# Editing a nanobody against a lipoyl-binding domain

Our target is a lipoyl-binding domain-containing protein from Planctomycetota.

Target sequence: MASKERLIGRKSEFMKSRNPVTPVPIVVPDLGLGETPLVLSLWLVPQGSNVLEGDRVVELATNPATVDLLAPVAGECVRQFVDEDTIVFPGMVVAEILPEDVQK

Starting nanobody, numbered sequentially along the chain: EVQLVESGGGLVQPGGSLRLSCTASGMIFSRKPMGWYRQAPGNQRELAATISSKGNANYADSVKGRFTISRDKNTVYLQMNSLKPEDTAVYYCHLLRIGPSRTFDEYWGQGTQVTVSS

Here is the predicted structure of the unmutated complex.
């Protein structure tokens, strides 16, 4: 039995003058590593997947530790700009999340 | 042993162009991430451009739009246009090899001087 479809009633009192949703970037933080390389080691979600705020999106590696970057908002991971095993640096945008509001 | 041989540095006027090249040789059985770092006098060495094993390029904000990194097998190139005095530095070719245990082996060229001055 399919889930009962929930009708969202007409919301005439809110939600008309919205600007287009702007993708939220996932940015490599400054980890204070000096000259030590920081590498994007593993995509934890595929491009096009939906994520919740705080979901692990990508693993960065340095010798000998790893750091996960988390989804800053719920939405769809619409772009991944950087392949695995790529050297990254602070300020680099590695992905974009298109926020998924209940009212688009 | 991996060896990196750089060329193409020199003295140019502001607004000029230079093309650096770097060839990796030795015991390299597959393409590796490569890039160009630079070090101005009195500063730490910083990453300017990197290119992945698949050929995808990434740039520091300070050079984006003016520098282009590219590769052909184990040779990497850096085309530097619209050069500024701030680009004056020793440029180092870099190759990163990541072992199965996340052991990072870094290889560096000898450095080639780029001087942008009137």
């Amino acid at each position: 039995m399919a889930s009962k479809e929930r009708l969202i009633g007409r919301k005439s009192e809110f939600m008309k003058s919205r600007n287009p949703v702007t993708p939220v970037p996932i940015v490599v933080p400054d980890l204070g590593l000096g000259e030590t390389p920081l590498v994007l080691s593993l995509w934890l979600v595929p491009q096009g997947s939906n994520v919740l705020e705080g979901d692990r999106v990508v693993e960065l590696a340095t010798n000998p530790a790893t750091v996960d970057l988390l989804a800053p908002v719920a939405g769809e991971c619409v772009r991944q700009f950087v392949d695995e095993d790529t050297i990254v640096f602070p300020g680099m945008v590695v992905a974009e999340i298109l926020p998924e509001d209940v009212q688009k | 042993e991996v060896q990196l041989v750089e060329s193409g540095g020199g003295l140019v006027q502001p607004g000029g162009s230079l093309r650096l090249s770097c060839t990796a040789s030795g015991m390299i059985f597959s393409r590796k991430p490569m890039g160009w770092y630079r070090q101005a006098p009195g500063n730490q060495r910083e990453l300017a451009a990197t290119i992945s094993s698949k050929g995808n390029a990434n740039y520091a904000d300070s050079v984006k739009g003016r520098f282009t990194i590219s590769r052909d097998k184990n040779t990497v190139y850096l085309q530097m246009n619209s050069l500024k005095p701030e680009d004056t530095a020793v440029y180092y070719c870099h190759l990163l090899r990541i072992g199965p245990s996340r052991t990072f082996d870094e290889y560096w060229g000898q450095g080639t001087q780029v001087t942008v001055s009137s």

Every structure and binding effect here is a computed prediction; nothing has been measured.

## Step 1: T50H and F104T

For this binder, T50H with F104T is predicted to hinder binding relative to the reference, our best design so far, which for now is the starting nanobody. In CDR2, T50 only grazes the target's I87, while F104 in CDR3 lies across the target's P37, V39, A61, T62 and N63. The variant has no dependable pose. Losing that broad aromatic contact could be costly, as could a bulkier residue at 50, but we cannot separate the two. We keep the reference.

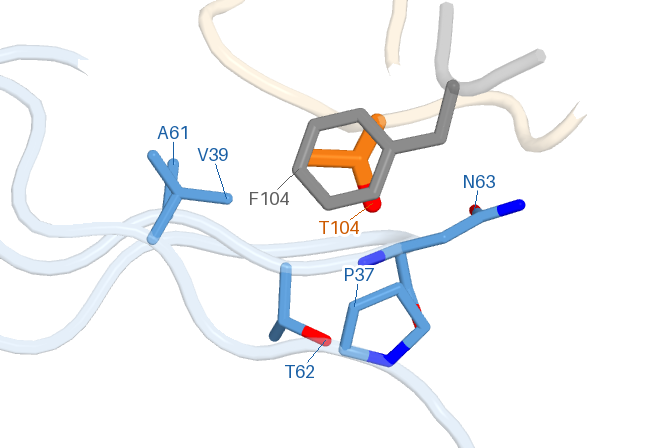
F104T with target residues P37, V39, A61, T62 and N63, showing the old side chain in gray, the new in orange and the target's residues in blue. Dashes in these pictures mark polar contacts in a single prediction; some don't hold up in repeat predictions, and the text doesn't count them.

## Step 2: N56Y

Once N56Y is in the sequence, predicted affinity is far lower. In the reference, this CDR2 asparagine hydrogen-bonds to D83 in a target loop. With tyrosine, the model cannot place the binder reliably, so we can only suspect that a large, rigid ring fits this polar spot poorly. The edit is dropped.

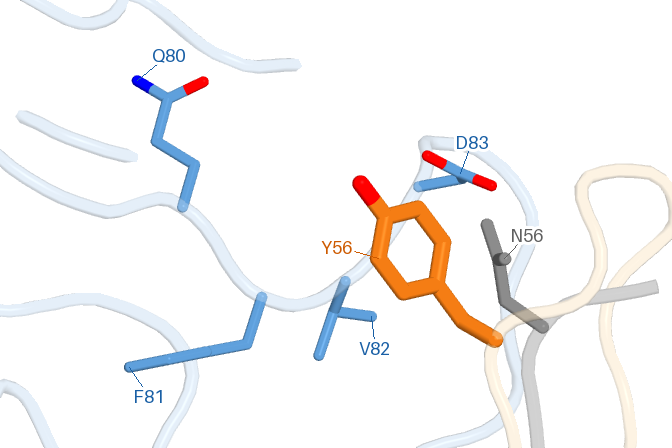
N56Y laid onto the earlier design's pose, beside target residues F81, V82 and D83.

## Step 3: N56Q

Once the N56Q variant is adopted, the binder is expected to bind more tightly. Glutamine keeps the amide and adds a methylene, and it now hydrogen-bonds to the target's backbone at F81 and D83. That flexible extra reach probably suits the loop. Elsewhere, the binder's S52 settles against the target's T86, and its L96 against P37. This becomes our reference.

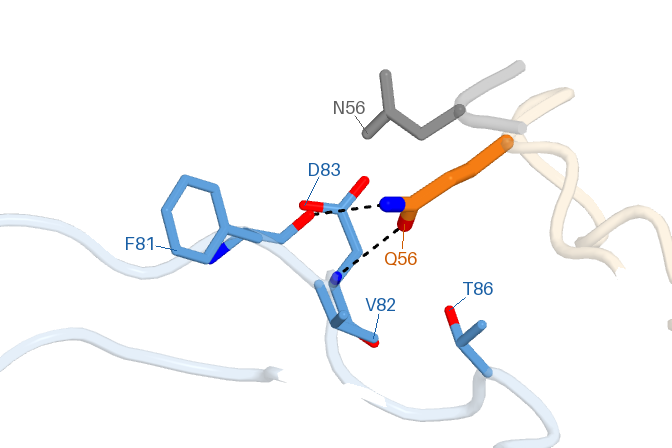
N56Q with target residues F81, V82, D83 and T86.

## Step 4: F104Y

The binder with F104Y should bind less avidly than the reference. Tyrosine still rests on the target's V39 and A61 and makes a backbone hydrogen bond to N63, but it lets go of P37 and T62. The binder's S52, L96 and I98 also lose their packing on T86, P37 and V39, respectively. Perhaps the added hydroxyl shifts the ring on this largely nonpolar patch. We keep F104.

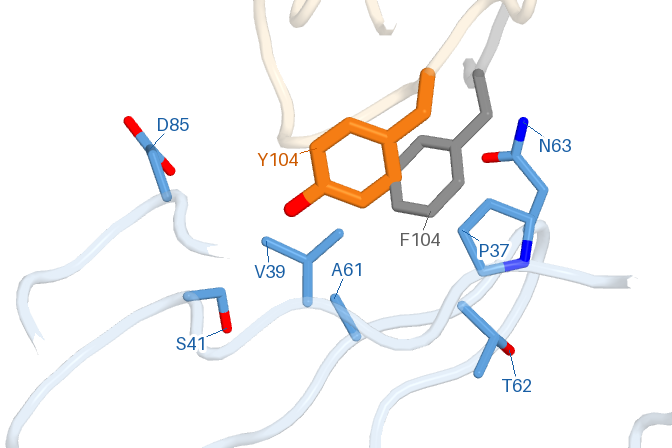
F104Y with target residues including P37, V39, A61, T62 and N63.

## Step 5: T50V and Y59I

Next come T50V and Y59I, both in CDR2, and the predicted direction for binding is downward. By now the reference's T50 sits against the target's I87, and valine does the same. Binder position 59 merely brushes the target's F89 with either side chain. The framework residue A60 loses its contact with F89, but we cannot say which edit is responsible. Neither is kept.

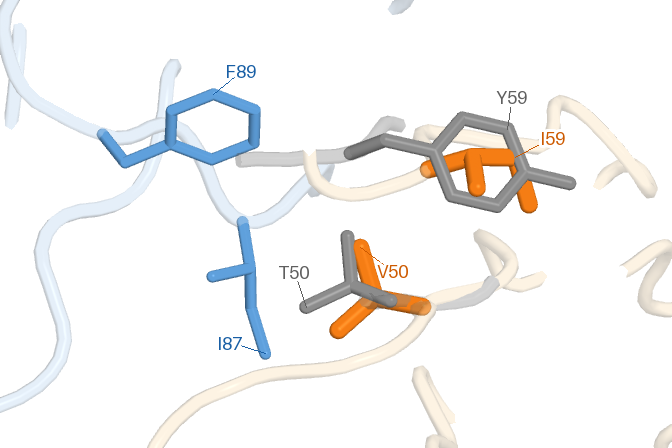
T50V and Y59I with target residues I87 and F89.

## Step 6: T50V

On its own, T50V comes out as affinity-lowering in the prediction, so it could account for the previous result. Valine has nearly the shape of threonine and still meets the target's I87, which leaves the loss unexplained by the contacts. The threonine hydroxyl may help organize the binder itself. T50 stays.

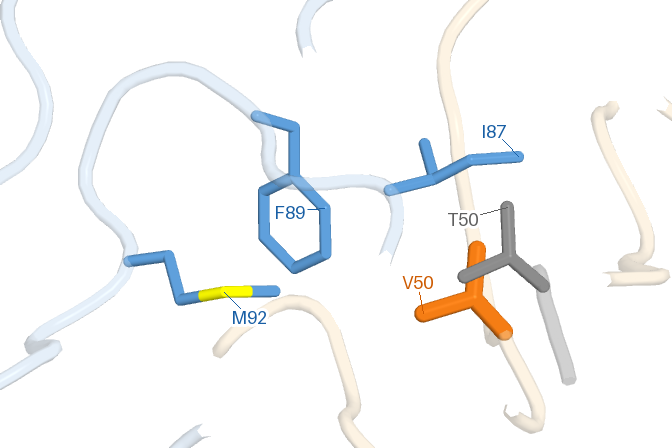
T50V with target residues I87, F89 and M92.

## Step 7: T50V and R102K

For this binder, T50V with R102K is predicted to hinder binding. In CDR3, R102 forms a salt bridge with E59 on a target strand. Lysine keeps the charge, but it is shorter and only skims the target's S41. V50 remains against I87, and the binder's A60 comes off F89. The lost bridge looks unfavorable, yet T50V is a setback by itself, so lysine's share is uncertain. The reference stands.

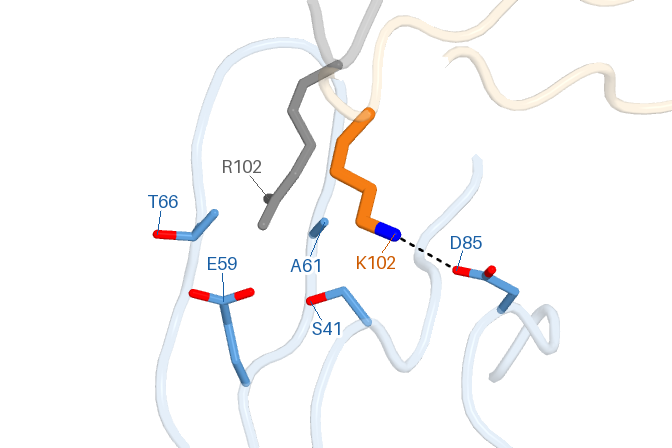
R102K with target residues including S41 and E59.

## Step 8: S52Y

With S52Y in the sequence, computed affinity falls sharply. The small CDR2 serine nestles against T86 on a target strand, whereas the tyrosine variant has no trustworthy pose. The likely reading is that the two surfaces come too close here to admit a ring. We leave S52 alone.

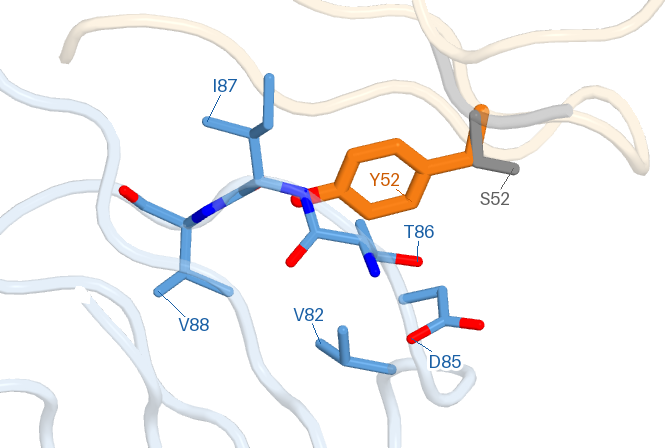
S52Y laid onto the earlier design's pose, near target residues D85, T86 and I87.

## Step 9: N58L

Once we adopt N58L, the binder is predicted to bind much more tightly. This CDR2 asparagine already lies against F89 and M92 in a target loop. Leucine keeps those partners and also reaches the target's T86. A branched hydrocarbon is a natural match for an aromatic ring and a methionine, which plausibly explains the gain. The reference now carries N56Q and N58L.

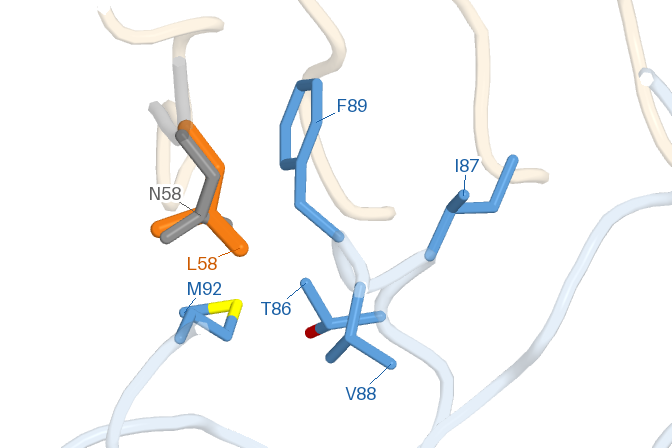
N58L with target residues including T86, F89 and M92.

## Step 10: E106Q

The binder with E106Q should bind about as avidly as the reference. Glutamate and glutamine at this CDR3 position both lean on the target's P37. They are similar in size and shape, so the negative charge seems to contribute little. With nothing gained, we retain E106.

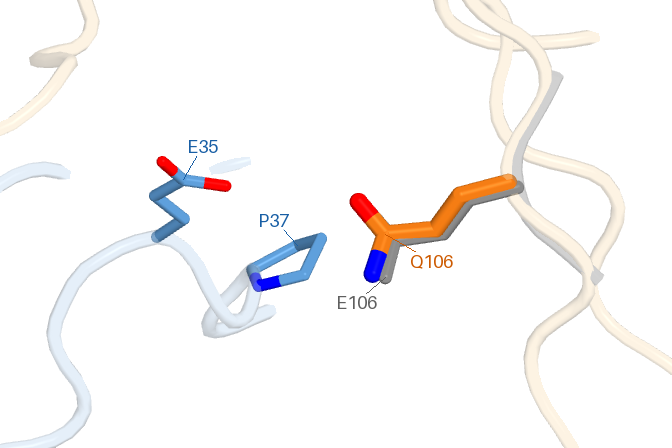
E106Q with target residues E35 and P37.

## Step 11: L58Y

For L58Y, predicted binding moves downward. Tyrosine holds on to the target's F89 and M92 but gives up T86. The binder's T50 trades I87 for F89, while its R45 and A60 lose their packing on E35 and F89, respectively. The larger, flat ring seems to nudge the interface out of position. L58 stays in the reference.

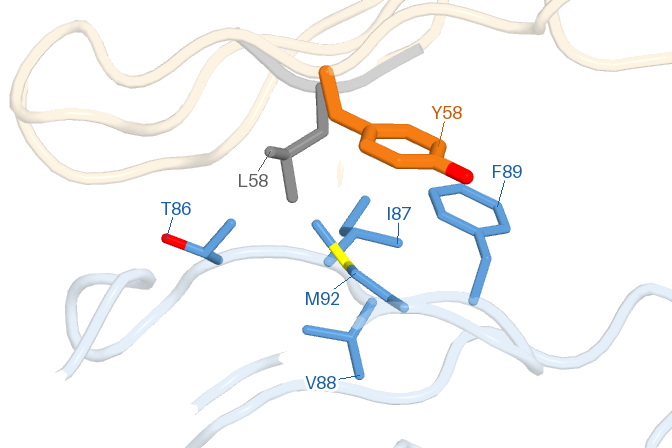
L58Y with target residues including T86, I87, F89 and M92.

## Step 12: P33L

The prediction marks P33L as strongly affinity-lowering. In CDR1, proline rests on the target's I87, and leucine spreads over D85, T86 and I87. The binder's R31 even gains a salt bridge to D85, and its Q56 packs against D83. But its R45 loses packing on E35, and both L58 and A60 leave F89. Extra bulk may tilt the binder, or proline's rigidity may be missed; either way, more local contact need not mean a better design. We discard the edit.

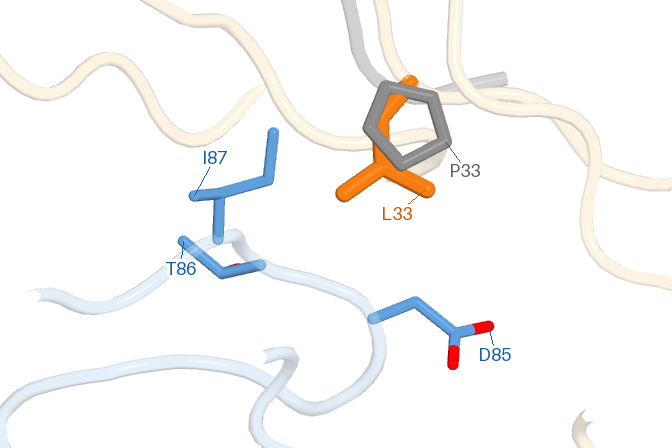
P33L with target residues D85, T86 and I87.

## Step 13: T50F

For this binder, T50F is predicted to hinder binding severely. Threonine fits against the target's I87, while phenylalanine leaves us without a credible pose. Crowding is a reasonable guess, but size cannot be the whole story, since valine also fares worse. The position seems to favor a side chain that is both small and polar, and T50 remains.

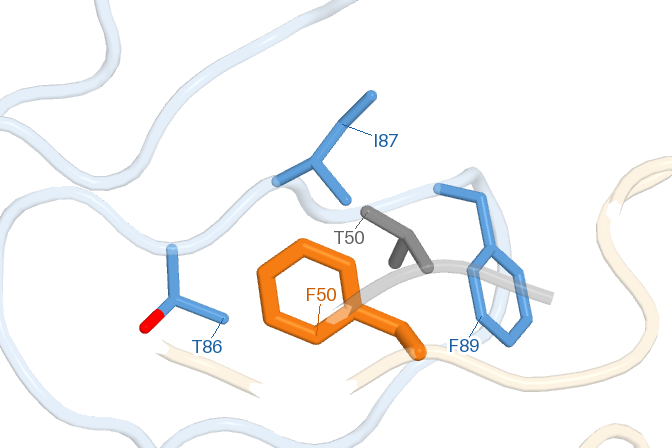
T50F with target residues T86, I87 and F89.

## Step 14: E106L

Once E106L is in place, expected affinity is far lower. Leucine still contacts the target's P37. The binder's R45 gains a backbone hydrogen bond to E35, its L47 reaches I87, and its L96 takes over V39 from I98. These shifts hardly explain so large a drop. Since glutamine is tolerated, position 106 may need polarity more than charge. The reference is unchanged.

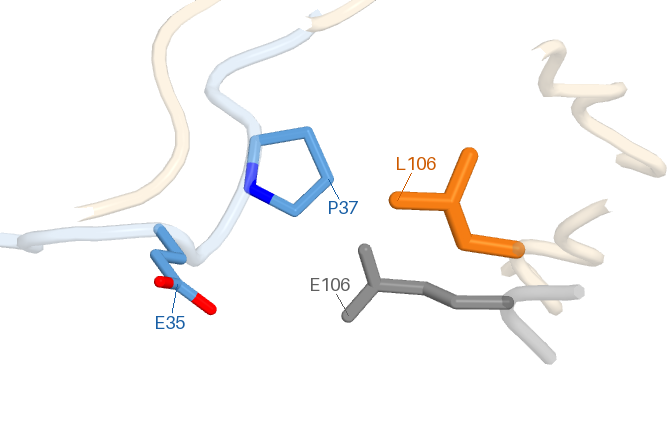
E106L with target residues E35 and P37.

## Step 15: P33Y

The P33Y variant is predicted to bind far more loosely. Proline's compact contact with the target's I87 gives way to a complex the model cannot settle. Like leucine, tyrosine adds bulk and removes a backbone constraint, and either change could be the trouble. We keep P33.

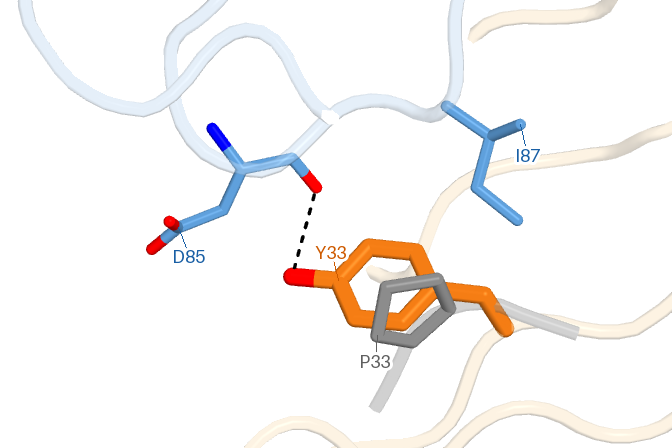
P33Y with target residues D85 and I87.

## Step 16: K32N and L58N

The binder with K32N and L58N should bind more avidly than the reference. The restored N58 stays against the target's F89 and M92, and exchanges packing on T86 for a hydrogen bond to the backbone of I87. Position 32, in CDR1, makes no lasting target contact before or after. Around them, the binder's R31 gains packing and a salt bridge with D85, and framework Y37 hydrogen-bonds to the backbone of E35. Some packing is lost: the binder's R45 on E35, I98 on V39 and F104 on P37.

Notice that this sequence differs from the step 3 design only by K32N. That comparison points to an indirect benefit from N32, perhaps through the shape of CDR1. It does not tell us whether asparagine or leucine is better at 58 alongside N32. Both edits go into the new reference.

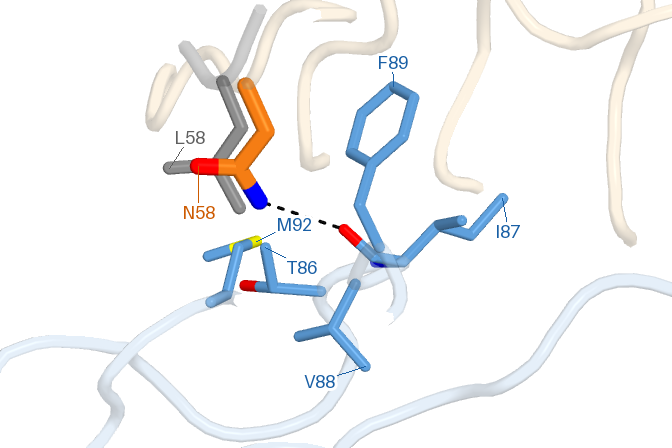
L58N with target residues including T86, I87, F89 and M92.

## Step 17: I98W and R102F

With I98W and R102F, both in CDR3, predicted binding heads steeply downward. I98 now lies against the target's D85; tryptophan keeps that contact, adds a hydrogen bond to it, and covers V39 and A61. The binder's F104 also regains P37. However, F102 abandons the salt bridge to E59 and finds no stable partner, and the binder's Y37 loses its hold on E35. The lost polar contacts may outweigh the added packing, though we cannot blame either edit alone. Both are dropped.

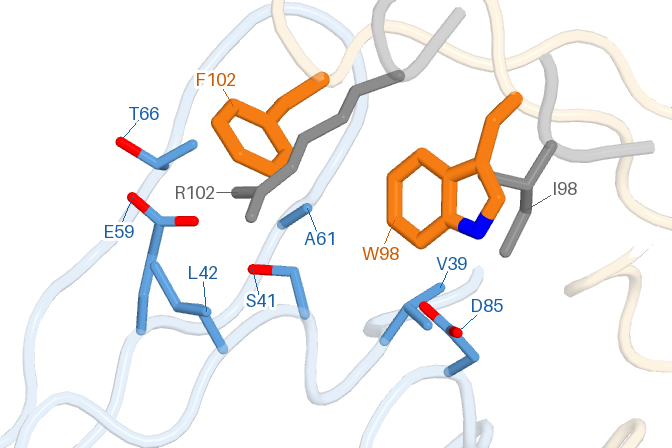
I98W and R102F with target residues including V39, E59, A61 and D85.

## Step 18: Y59I

Y59I is classed as roughly affinity-preserving in the prediction. Tyrosine and isoleucine alike make only glancing contact with the target's F89, so the binder probably depends little on this side chain. That agrees with T50V being the likelier cause of the loss in step 5. We keep the reference.

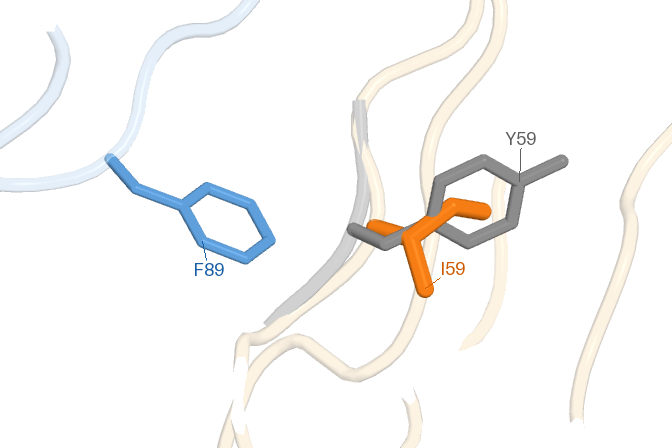
Y59I with target residue F89.

## What this target wants from a binder

The best design overall is the one from step 16, which differs from the start by K32N and N56Q. It is predicted to bind far better than the starting nanobody, with a confidently modelled interface.

Final sequence: EVQLVESGGGLVQPGGSLRLSCTASGMIFSRNPMGWYRQAPGNQRELAATISSKGQANYADSVKGRFTISRDKNTVYLQMNSLKPEDTAVYYCHLLRIGPSRTFDEYWGQGTQVTVSS

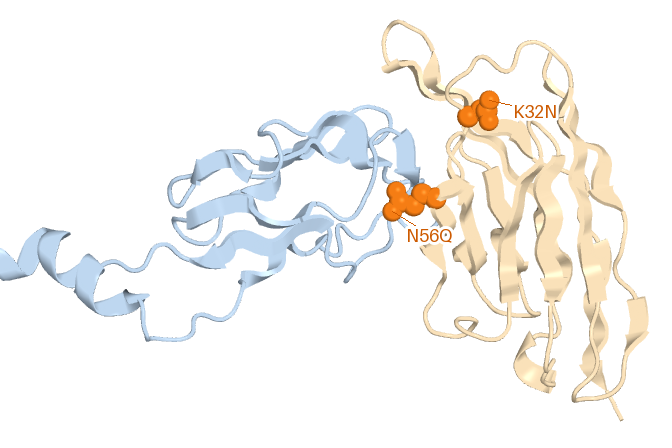
The whole final complex, with the target in pale blue, the binder in pale orange and the side chains that differ from the start as orange spheres.

The predictions favor a close fit along the target's stretch from F81 to M92. Compact binder residues work here: P33 and T50 against I87, and S52 against T86. Position 56 does best with glutamine, whose amide reaches the backbone of F81 and D83. The target's F89 is met by the binder's L47, A60 and residue 58, which also covers M92. Leucine and asparagine each appear at 58 in a favored design.

On the neighboring patch, the predictions favor phenylalanine at binder position 104, over the target's V39, A61, T62 and N63. The target's P37 is met by L96 and a polar residue at 106, either glutamate or glutamine. The best model also pairs the target's acids with binder arginines, D85 with R31, E35 with R45 and E59 with R102, although no edit tests those bridges in isolation. Asparagine is favored at binder position 32 despite having no steady contact.

The predictions argue against larger side chains at binder positions 33, 50 and 52, tyrosine at 56, 58 or 104, valine at 50 and leucine at 106. Above all, they favor edits that suit the whole interface, because a side chain can gain contacts of its own while its neighbors lose theirs.